# A nanobody against a carboxymuconolactone decarboxylase family protein

The target was a carboxymuconolactone decarboxylase family protein from the Terrabacteria group.

Target sequence: MRVDYRRAFPDGVEARLGLEQAVHNSALEPALLELVRIRASQINGCAYCLAMHHRDARRRGEHLTRLDVVAAWREATELFTPRERAALAWCEALTELPRTGAPDDEYMAVAFAFTPGEIAALTFAIVAINSWNRLAVGLRTPATSLNGLDLPAPPPVPADPA

Starting nanobody, numbered sequentially rather than by an antibody scheme: QVQLVESGGGLVQAGGSLRLSCAASGRTFRIHAVGWFRQAPGKERDIVAAIIYDTGFKYYADSVKGRFTISRDNAKNTVYLQMNSLKPEDTAVYYCNAGLQDIRSGKYFQSWGQGTQVTVSS

Backbone model:
């Protein structure tokens, strides 16, 4: 861990929890939100967030096969609904924003699957998970700090030369 | 509960024009988006043009930009696709699709029209 941001800047964490609460209170399905959070966390390489949202999705009864293949959702057409696929495409577009520019055709998929209020909430959910990914990756929050994980023994650290 | 009726398809020579209409009828819904999609034989259904009701934002596929224009008439609950400078590759069944919200339940759903054939001869 580089900085314990929860201790060093608690006001920032409190503000981010406020956004998380707004997303939680939205009309969006919790299962869909977990898929979005997992996909963003895969793209951003956030082990902490990925472990958390896999755990939370399993606790909600999500199918293990769906979790196993979220990264391949484009190819797995029969495992994700059109609404979920639209949300995942939008998640990728906004997570990789400098590369994609959030193109019109991916927005149109969302526009035909979600109301304007839901599109706004989905977009804020993507912002929220990306902000947590940046905190955890940038400041090196260990995935092993999460409660309720089934953790393997850590791999052996090579000994320094005597 | 919601019906979409397309009209205006037909046979036209290359370089000609057609105007498609999509009229929405039914009870207690709010329209959020309407789009035109097309499907040529053996191909998937692709979006051609769409309009977002809330903001008026219009989308066009690259293959039709500058040739097709989408518009709406709110008084008639009708969306139009003006298709100019038609090419043989525009030949397809054209479908209207609407993104709708049931006012009572707030649930979002899509409705599709039956489709209208557009054939562009060379």
């Amino acid at each position: 861990m580089r900085v314990d941001y929860r201790r060093a800047f608690p006001d920032g964490v409190e503000a981010r929890l406020g956004l998380e609460q707004a997303v939680h209170n939205s009309a969006l399905e919790p299962a869909l939100l977990e898929l979005v959070r997992i996909r963003a966390s895969q793209i951003n390489g956030c082990a902490y967030c990925l472990a958390m949202h896999h755990r939370d999705a399993r606790r909600r009864g999500e199918h293990l096969t769906r979790l196993d293949v979220v990264a391949a959702w484009r190819e797995a057409t029969e495992l994700f609904t059109p609404r979920e696929r639209a949300a995942l495409a939008w998640c990728e577009a906004l997570t990789e924003l400098p590369r994609t520019g959030a193109p019109d055709d991916e927005y149109m998929a969302v526009a035909f699957a979600f109301t304007p209020g839901e599109i706004a909430a989905l977009t804020f959910a993507i912002v929220a998970i990306n902000s947590w990914n940046r905190l955890a990756v940038g400041l090196r929050t260990p995935a092993t700090s999460l409660n309720g994980l089934d953790l393997p023994a850590p791999p052996p650290v090579p000994a320094d030369p005597a | 509960q919601v019906q979409l009726v397309e009209s205006g398809g037909g046979l036209v020579q290359a370089g000609g024009s057609l105007r498609l209409s999509c009229a929405a009828s039914g009870r207690t819904f709010r329209i959020h988006a309407v789009g035109w999609f097309r499907q040529a034989p053996g191909k998937e259904r692709d979006i051609v043009a769409a309009i977002i009701y809330d903001t008026g934002f219009k989308y066009y596929a690259d293959s039709v930009k500058g040739r097709f224009t989408i518009s709406r008439d709110n008084a008639k609950n009708t969306v139009y696709l003006q298709m100019n400078s038609l090419k043989p590759e525009d030949t397809a069944v054209y479908y209207c699709n609407a993104g709708l919200q049931d006012i009572r339940s707030g649930k979002y759903f899509q409705s599709w029209g039956q489709g209208t054939q557009v054939t562009v001869s060379s």

All structures and effects on binding described here were computed, so they are plausible estimates rather than measurements.

## CDR1 and CDR3 along target residues 111–116

In round 1, His32→Asn in the binder's CDR1 gave weaker predicted binding than the reference, meaning the best design so far, here the starting one. Histidine had rested against target Pro116, whereas asparagine only grazed Thr115 and Pro116. The smaller side chain probably covered less of the proline ring, and His32 stayed.

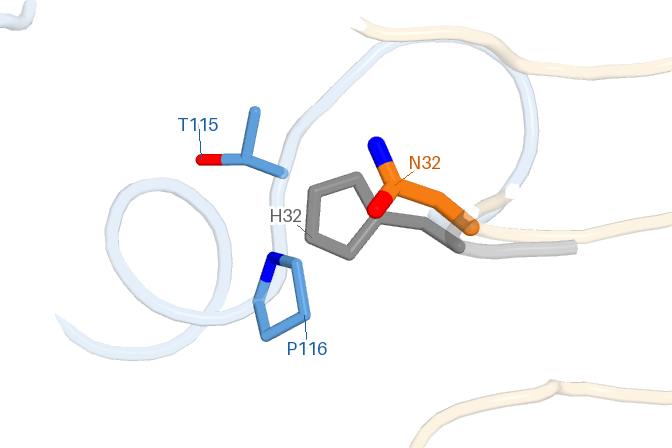
His32→Asn beside target Thr115 and Pro116, with the old side chain in gray, the new one in orange and target residues in blue. Only one of the repeated predictions is pictured each time, with dashes for its possible hydrogen bonds; a bond that most other predictions lack is treated as absent in the text.

In round 2, the His32→Trp/Gln110→Ser substitutions greatly reduced predicted affinity. Besides the contact between His32 and target Pro116, the reference had binder Gln110 lying against target Phe112 and hydrogen-bonding to its backbone. The variant could not be placed reliably on the target. Tryptophan may have been too bulky or serine too short, but their effects could not be separated.

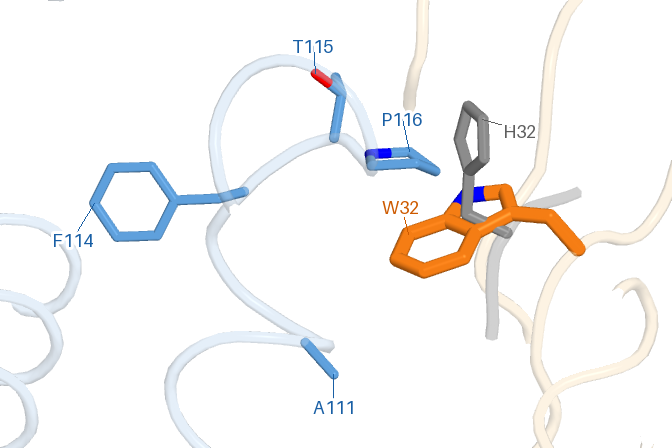
His32→Trp with target Ala111, Phe114, Thr115 and Pro116.

Once His32→Asn/Tyr108→Gln was in the sequence, in round 3, predicted affinity was higher, and this became the reference. In CDR3, Tyr108 had hydrogen-bonded to the target backbone at Ala111 and Phe112. Glutamine kept both bonds and added one to the Phe114 backbone, giving up packing on Phe112 while still lying along Ala113 to Thr115. Binder Asn32 now sat against target Pro116, and binder Gln110 lost its backbone bond.

Since Asn32 alone had been unfavorable, the gain pointed to Gln108. Its flexible side chain ends in an amide that both donates and accepts hydrogen bonds, a good match for exposed backbone where a helix gives way to a loop.

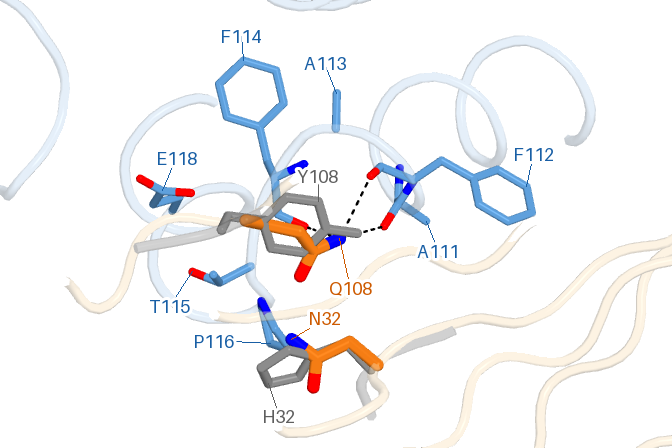
Tyr108→Gln and His32→Asn along target Ala111 to Pro116.

## The binder surface facing target Phe112 and Met108

Round 4 set Asn97→Asp/Gly99→Leu against the reference, and modelled binding was far weaker. In CDR3, Asn97 had packed against target Phe112, and Gly99 had just brushed it. No dependable complex emerged for the variant. A carboxylate is costly to bury beside a phenyl ring, and leucine needs room that glycine does not, so either could have been responsible.

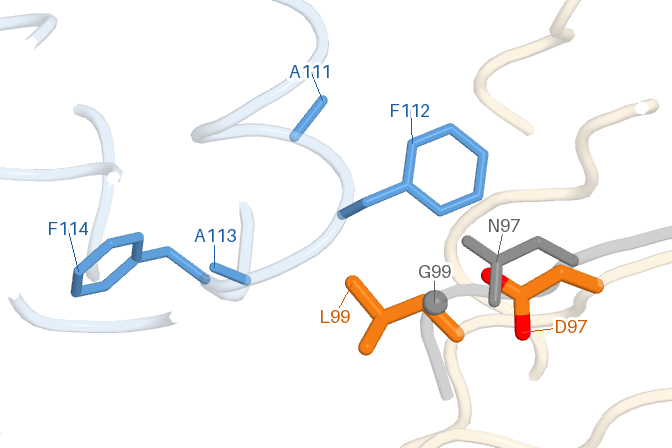
Gly99→Leu and Asn97→Asp near target Ala111 to Phe114.

In round 5, the Gly35→Arg substitution in CDR1 sharply reduced predicted affinity. Glycine had made only glancing contact with target Phe112, and with arginine the binding mode became uncertain. The likely value of this glycine was the space it left for the ring, which a long, charged side chain would take away.

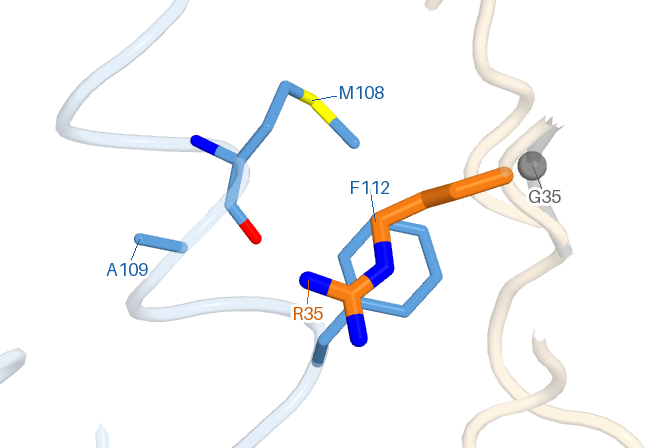
Gly35→Arg laid onto the earlier design's pose, with target Met108, Ala109 and Phe112.

With Phe57→Ile/Tyr59→Arg/Ala98→Gly/Gln108→Leu in place, in round 6, expected affinity was much lower. In CDR2, Phe57 and Tyr59 had both contacted target Met108, while binder Ala98 had skimmed target Phe112. The variant had no trustworthy pose. A leucine side chain could not make the hydrogen bonds of binder Gln108, but the loss of two aromatic rings or a looser CDR3 might have mattered as much.

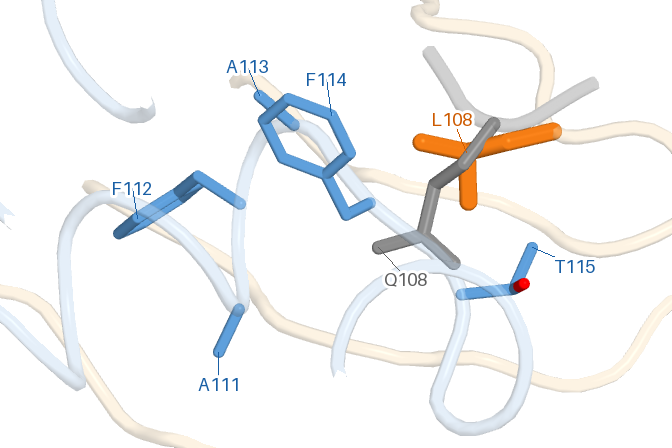
Gln108→Leu alongside target Ala111 to Thr115.

In round 7, Ala33→Val was predicted to bind more strongly than the reference and was carried forward. This CDR1 position met target Phe112 both before and after, and the only other difference was that binder Gln108 stopped packing against target Ala113. The contacts alone did not explain the gain, although valine's two extra methyl groups may have fitted the ring more snugly.

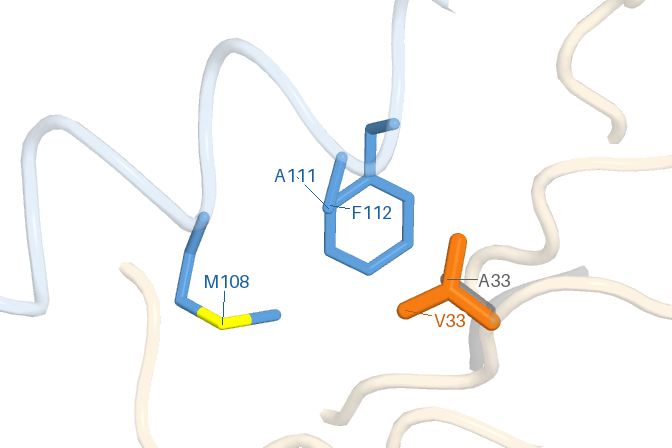
Ala33→Val with target Met108, Ala111 and Phe112.

The Gly35→Asp substitution of round 8 reduced computed affinity severely. Where glycine had lightly touched target Phe112, aspartate left no convincing arrangement of the two proteins. Both a positive and a negative residue had now fared badly here, suggesting that the trouble was bulk or the burial of any charge.

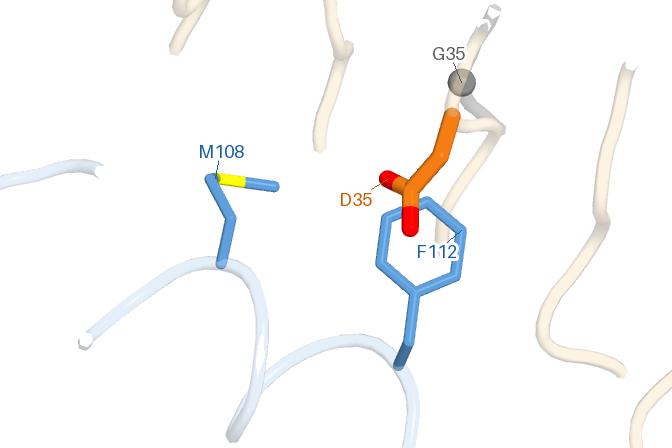
Gly35→Asp superimposed on the earlier design's pose, near target Met108 and Phe112.

## CDR2 and CDR3 at opposite ends of the target helix

Once Tyr59→Arg/Gln101→Trp was introduced, in round 9, predicted affinity was far lower. Binder Tyr59 had lain across target Asp104, Asp105 and Met108. Arginine still reached all three and formed a salt bridge with Asp105, while binder Trp101 extended the old contact with target Thr115 to Pro116.

Binder Val33, Ala50 and Phe57 also gained contacts, but Ile47 left target Met108, and Gln108 lost its bonds to the target backbone at Ala111 and Phe114. A salt bridge at the rim and extra packing apparently did not repay those losses, though neither substitution was tested alone.

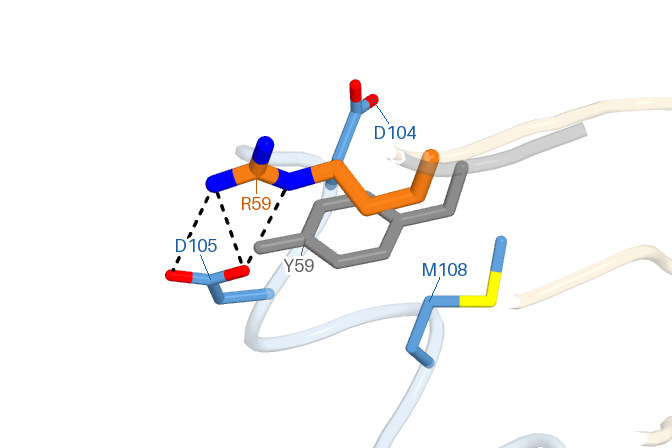
Tyr59→Arg with target Asp104, Asp105 and Met108.

Round 10 compared Ile52→Val/Leu100→Ser/Gln101→Glu/Asp102→Ser with the reference: predicted binding was stronger, and all four were kept. Ile52 in CDR2 had pressed on target Tyr107 and Met108, whereas valine scarcely reached Tyr107. However, binder Ala50 now met Met108 and Phe57 met Tyr107, as though the smaller residue had let its neighbors settle onto the helix.

In CDR3, Glu101 retained the contact with target Thr115, Gln108 regained target Ala113, and positions 100 and 102 had no persistent partner before or after. No single substitution could be given the credit.

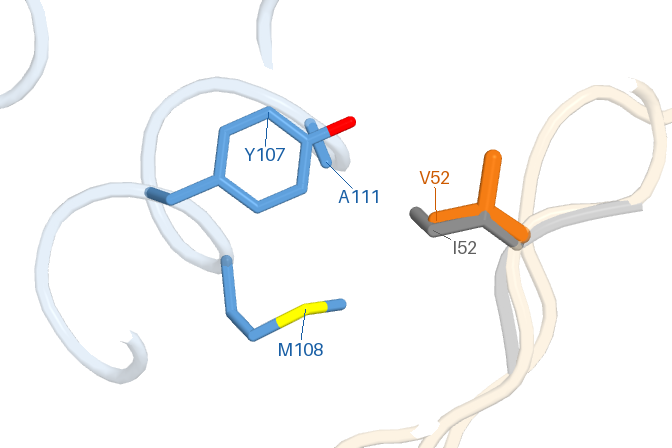
Ile52→Val with target Tyr107, Met108 and Ala111.

## Around target Phe112 and out to the rim

In round 11, the Gln110→Phe substitution in CDR3 greatly reduced modelled affinity. Glutamine had packed against target Phe112, but phenylalanine made no lasting contact with the target. Binder Gln108 also lost its bond to target Ala111 and its packing on Ala113. The rigid ring seemed to disturb the neighboring loop instead of pairing with the target's aromatic residue.

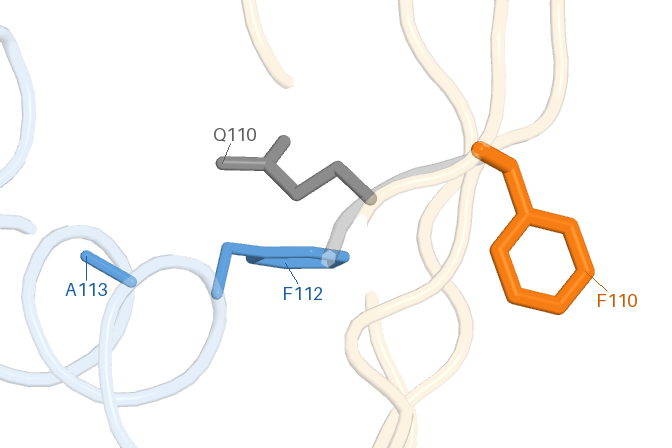
Gln110→Phe near target Phe112 and Ala113.

With Gly35→Gln/Tyr59→Asp in the sequence, in round 12, expected affinity was much lower, and the complex could not be modelled with confidence. Glutamine, though neutral, probably crowded the space glycine had left beside target Phe112. Aspartate removed the ring that had covered target Met108 and would have put a negative charge near Asp104 and Asp105. Either might have sufficed.

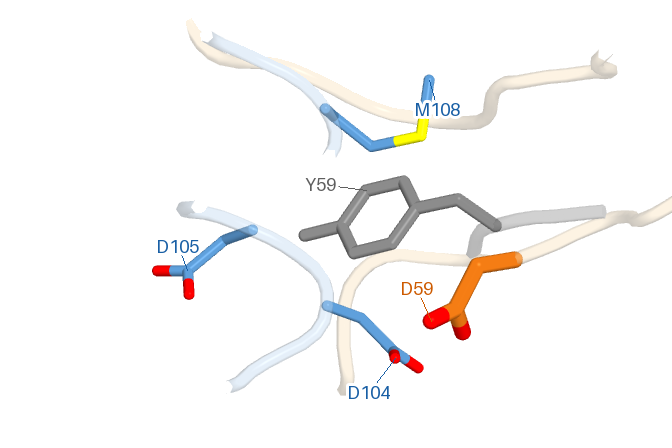
Tyr59→Asp laid onto the earlier design's pose, with target Asp104, Asp105 and Met108.

In round 13, Asn32→Asp/Val33→Ile/Glu101→Arg/Gly106→Ile gave far weaker predicted binding than the reference. Asp32 kept the contact with target Pro116, and Ile33 reached beyond target Phe112 to Met108 and Ala111. Arg101 and Ile106 had no steady partner, whereas Glu101 and, faintly, Gly106 had touched target Thr115.

The whole binder shifted: its Ile47 gained target Phe112, but Asn97 left that residue, Ala50 left target Met108, and Gln108 lost its bond to target Ala111. Isoleucine may have overfilled the space that suited valine, but the other substitutions could also have contributed.

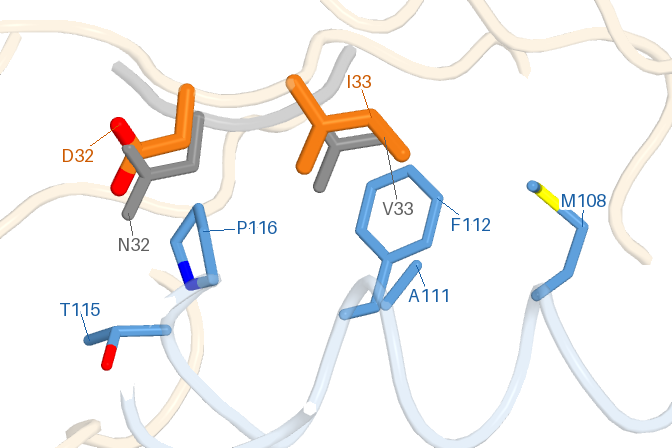
Val33→Ile and Asn32→Asp with target Met108, Ala111, Phe112, Thr115 and Pro116.

The Val33→Arg/Gly35→Asn/Tyr59→Pro/Gly99→Ser substitutions of round 14 reduced predicted affinity steeply and left no credible pose. Three small binder residues bordering target Phe112 had become larger and more polar, and proline had replaced the tyrosine that spanned target Asp104, Asp105 and Met108. Crowding, lost packing and a distorted binder strand were all plausible causes.

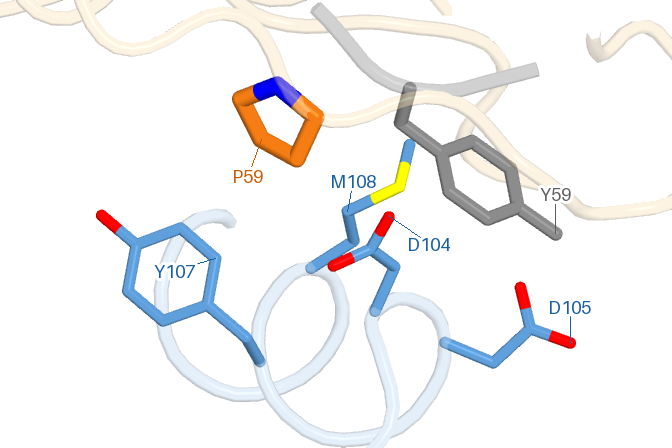
Tyr59→Pro with target Asp104, Asp105, Tyr107 and Met108.

Once Ser105→Thr was in the sequence, in round 15, computed affinity was essentially unchanged, and the reference kept serine. Neither residue at this CDR3 position engaged the target consistently, so the added methyl group presumably had little to act on.

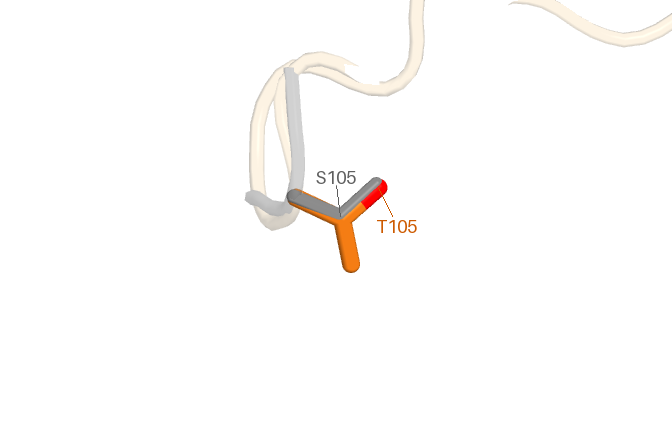
Ser105→Thr, with no target residue close enough to be drawn.

## The whole interface

The best design came from round 10 and carried His32→Asn/Ala33→Val/Ile52→Val/Leu100→Ser/Gln101→Glu/Asp102→Ser/Tyr108→Gln. It was predicted to bind far better than the starting nanobody, with a confidently modelled interface.

Final sequence: QVQLVESGGGLVQAGGSLRLSCAASGRTFRINVVGWFRQAPGKERDIVAAIVYDTGFKYYADSVKGRFTISRDNAKNTVYLQMNSLKPEDTAVYYCNAGSESIRSGKQFQSWGQGTQVTVSS

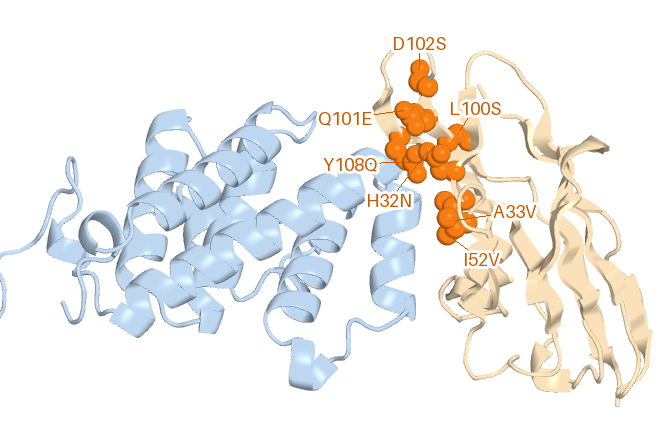
The final complex, with the target in pale blue, the binder in pale orange and side chains that differ from the start as orange spheres.

The predictions favored a close-fitting, uncharged pocket for target Phe112, lined by binder Val33, Phe37, Ala50, Asn97 and Gln110, with Gly35 and perhaps Gly99 leaving room. Around target Met108 they favored hydrophobic and aromatic cover from binder Ile47, Ala50, Phe57 and Tyr59. At binder position 108 they preferred glutamine, hydrogen-bonded to the target backbone at Ala111, Phe112 and Phe114, while binder Glu101 and Asn32 covered target Thr115 and Pro116 at the edge.

They disfavored bulk or charge in the Phe112 pocket, especially at binder position 35, and phenylalanine at position 110. Every variant lacking Tyr59 also fared badly, though each carried other substitutions. Added contacts, even a salt bridge, brought no predicted advantage in variants where Gln108 lost some of its bonds to the target backbone.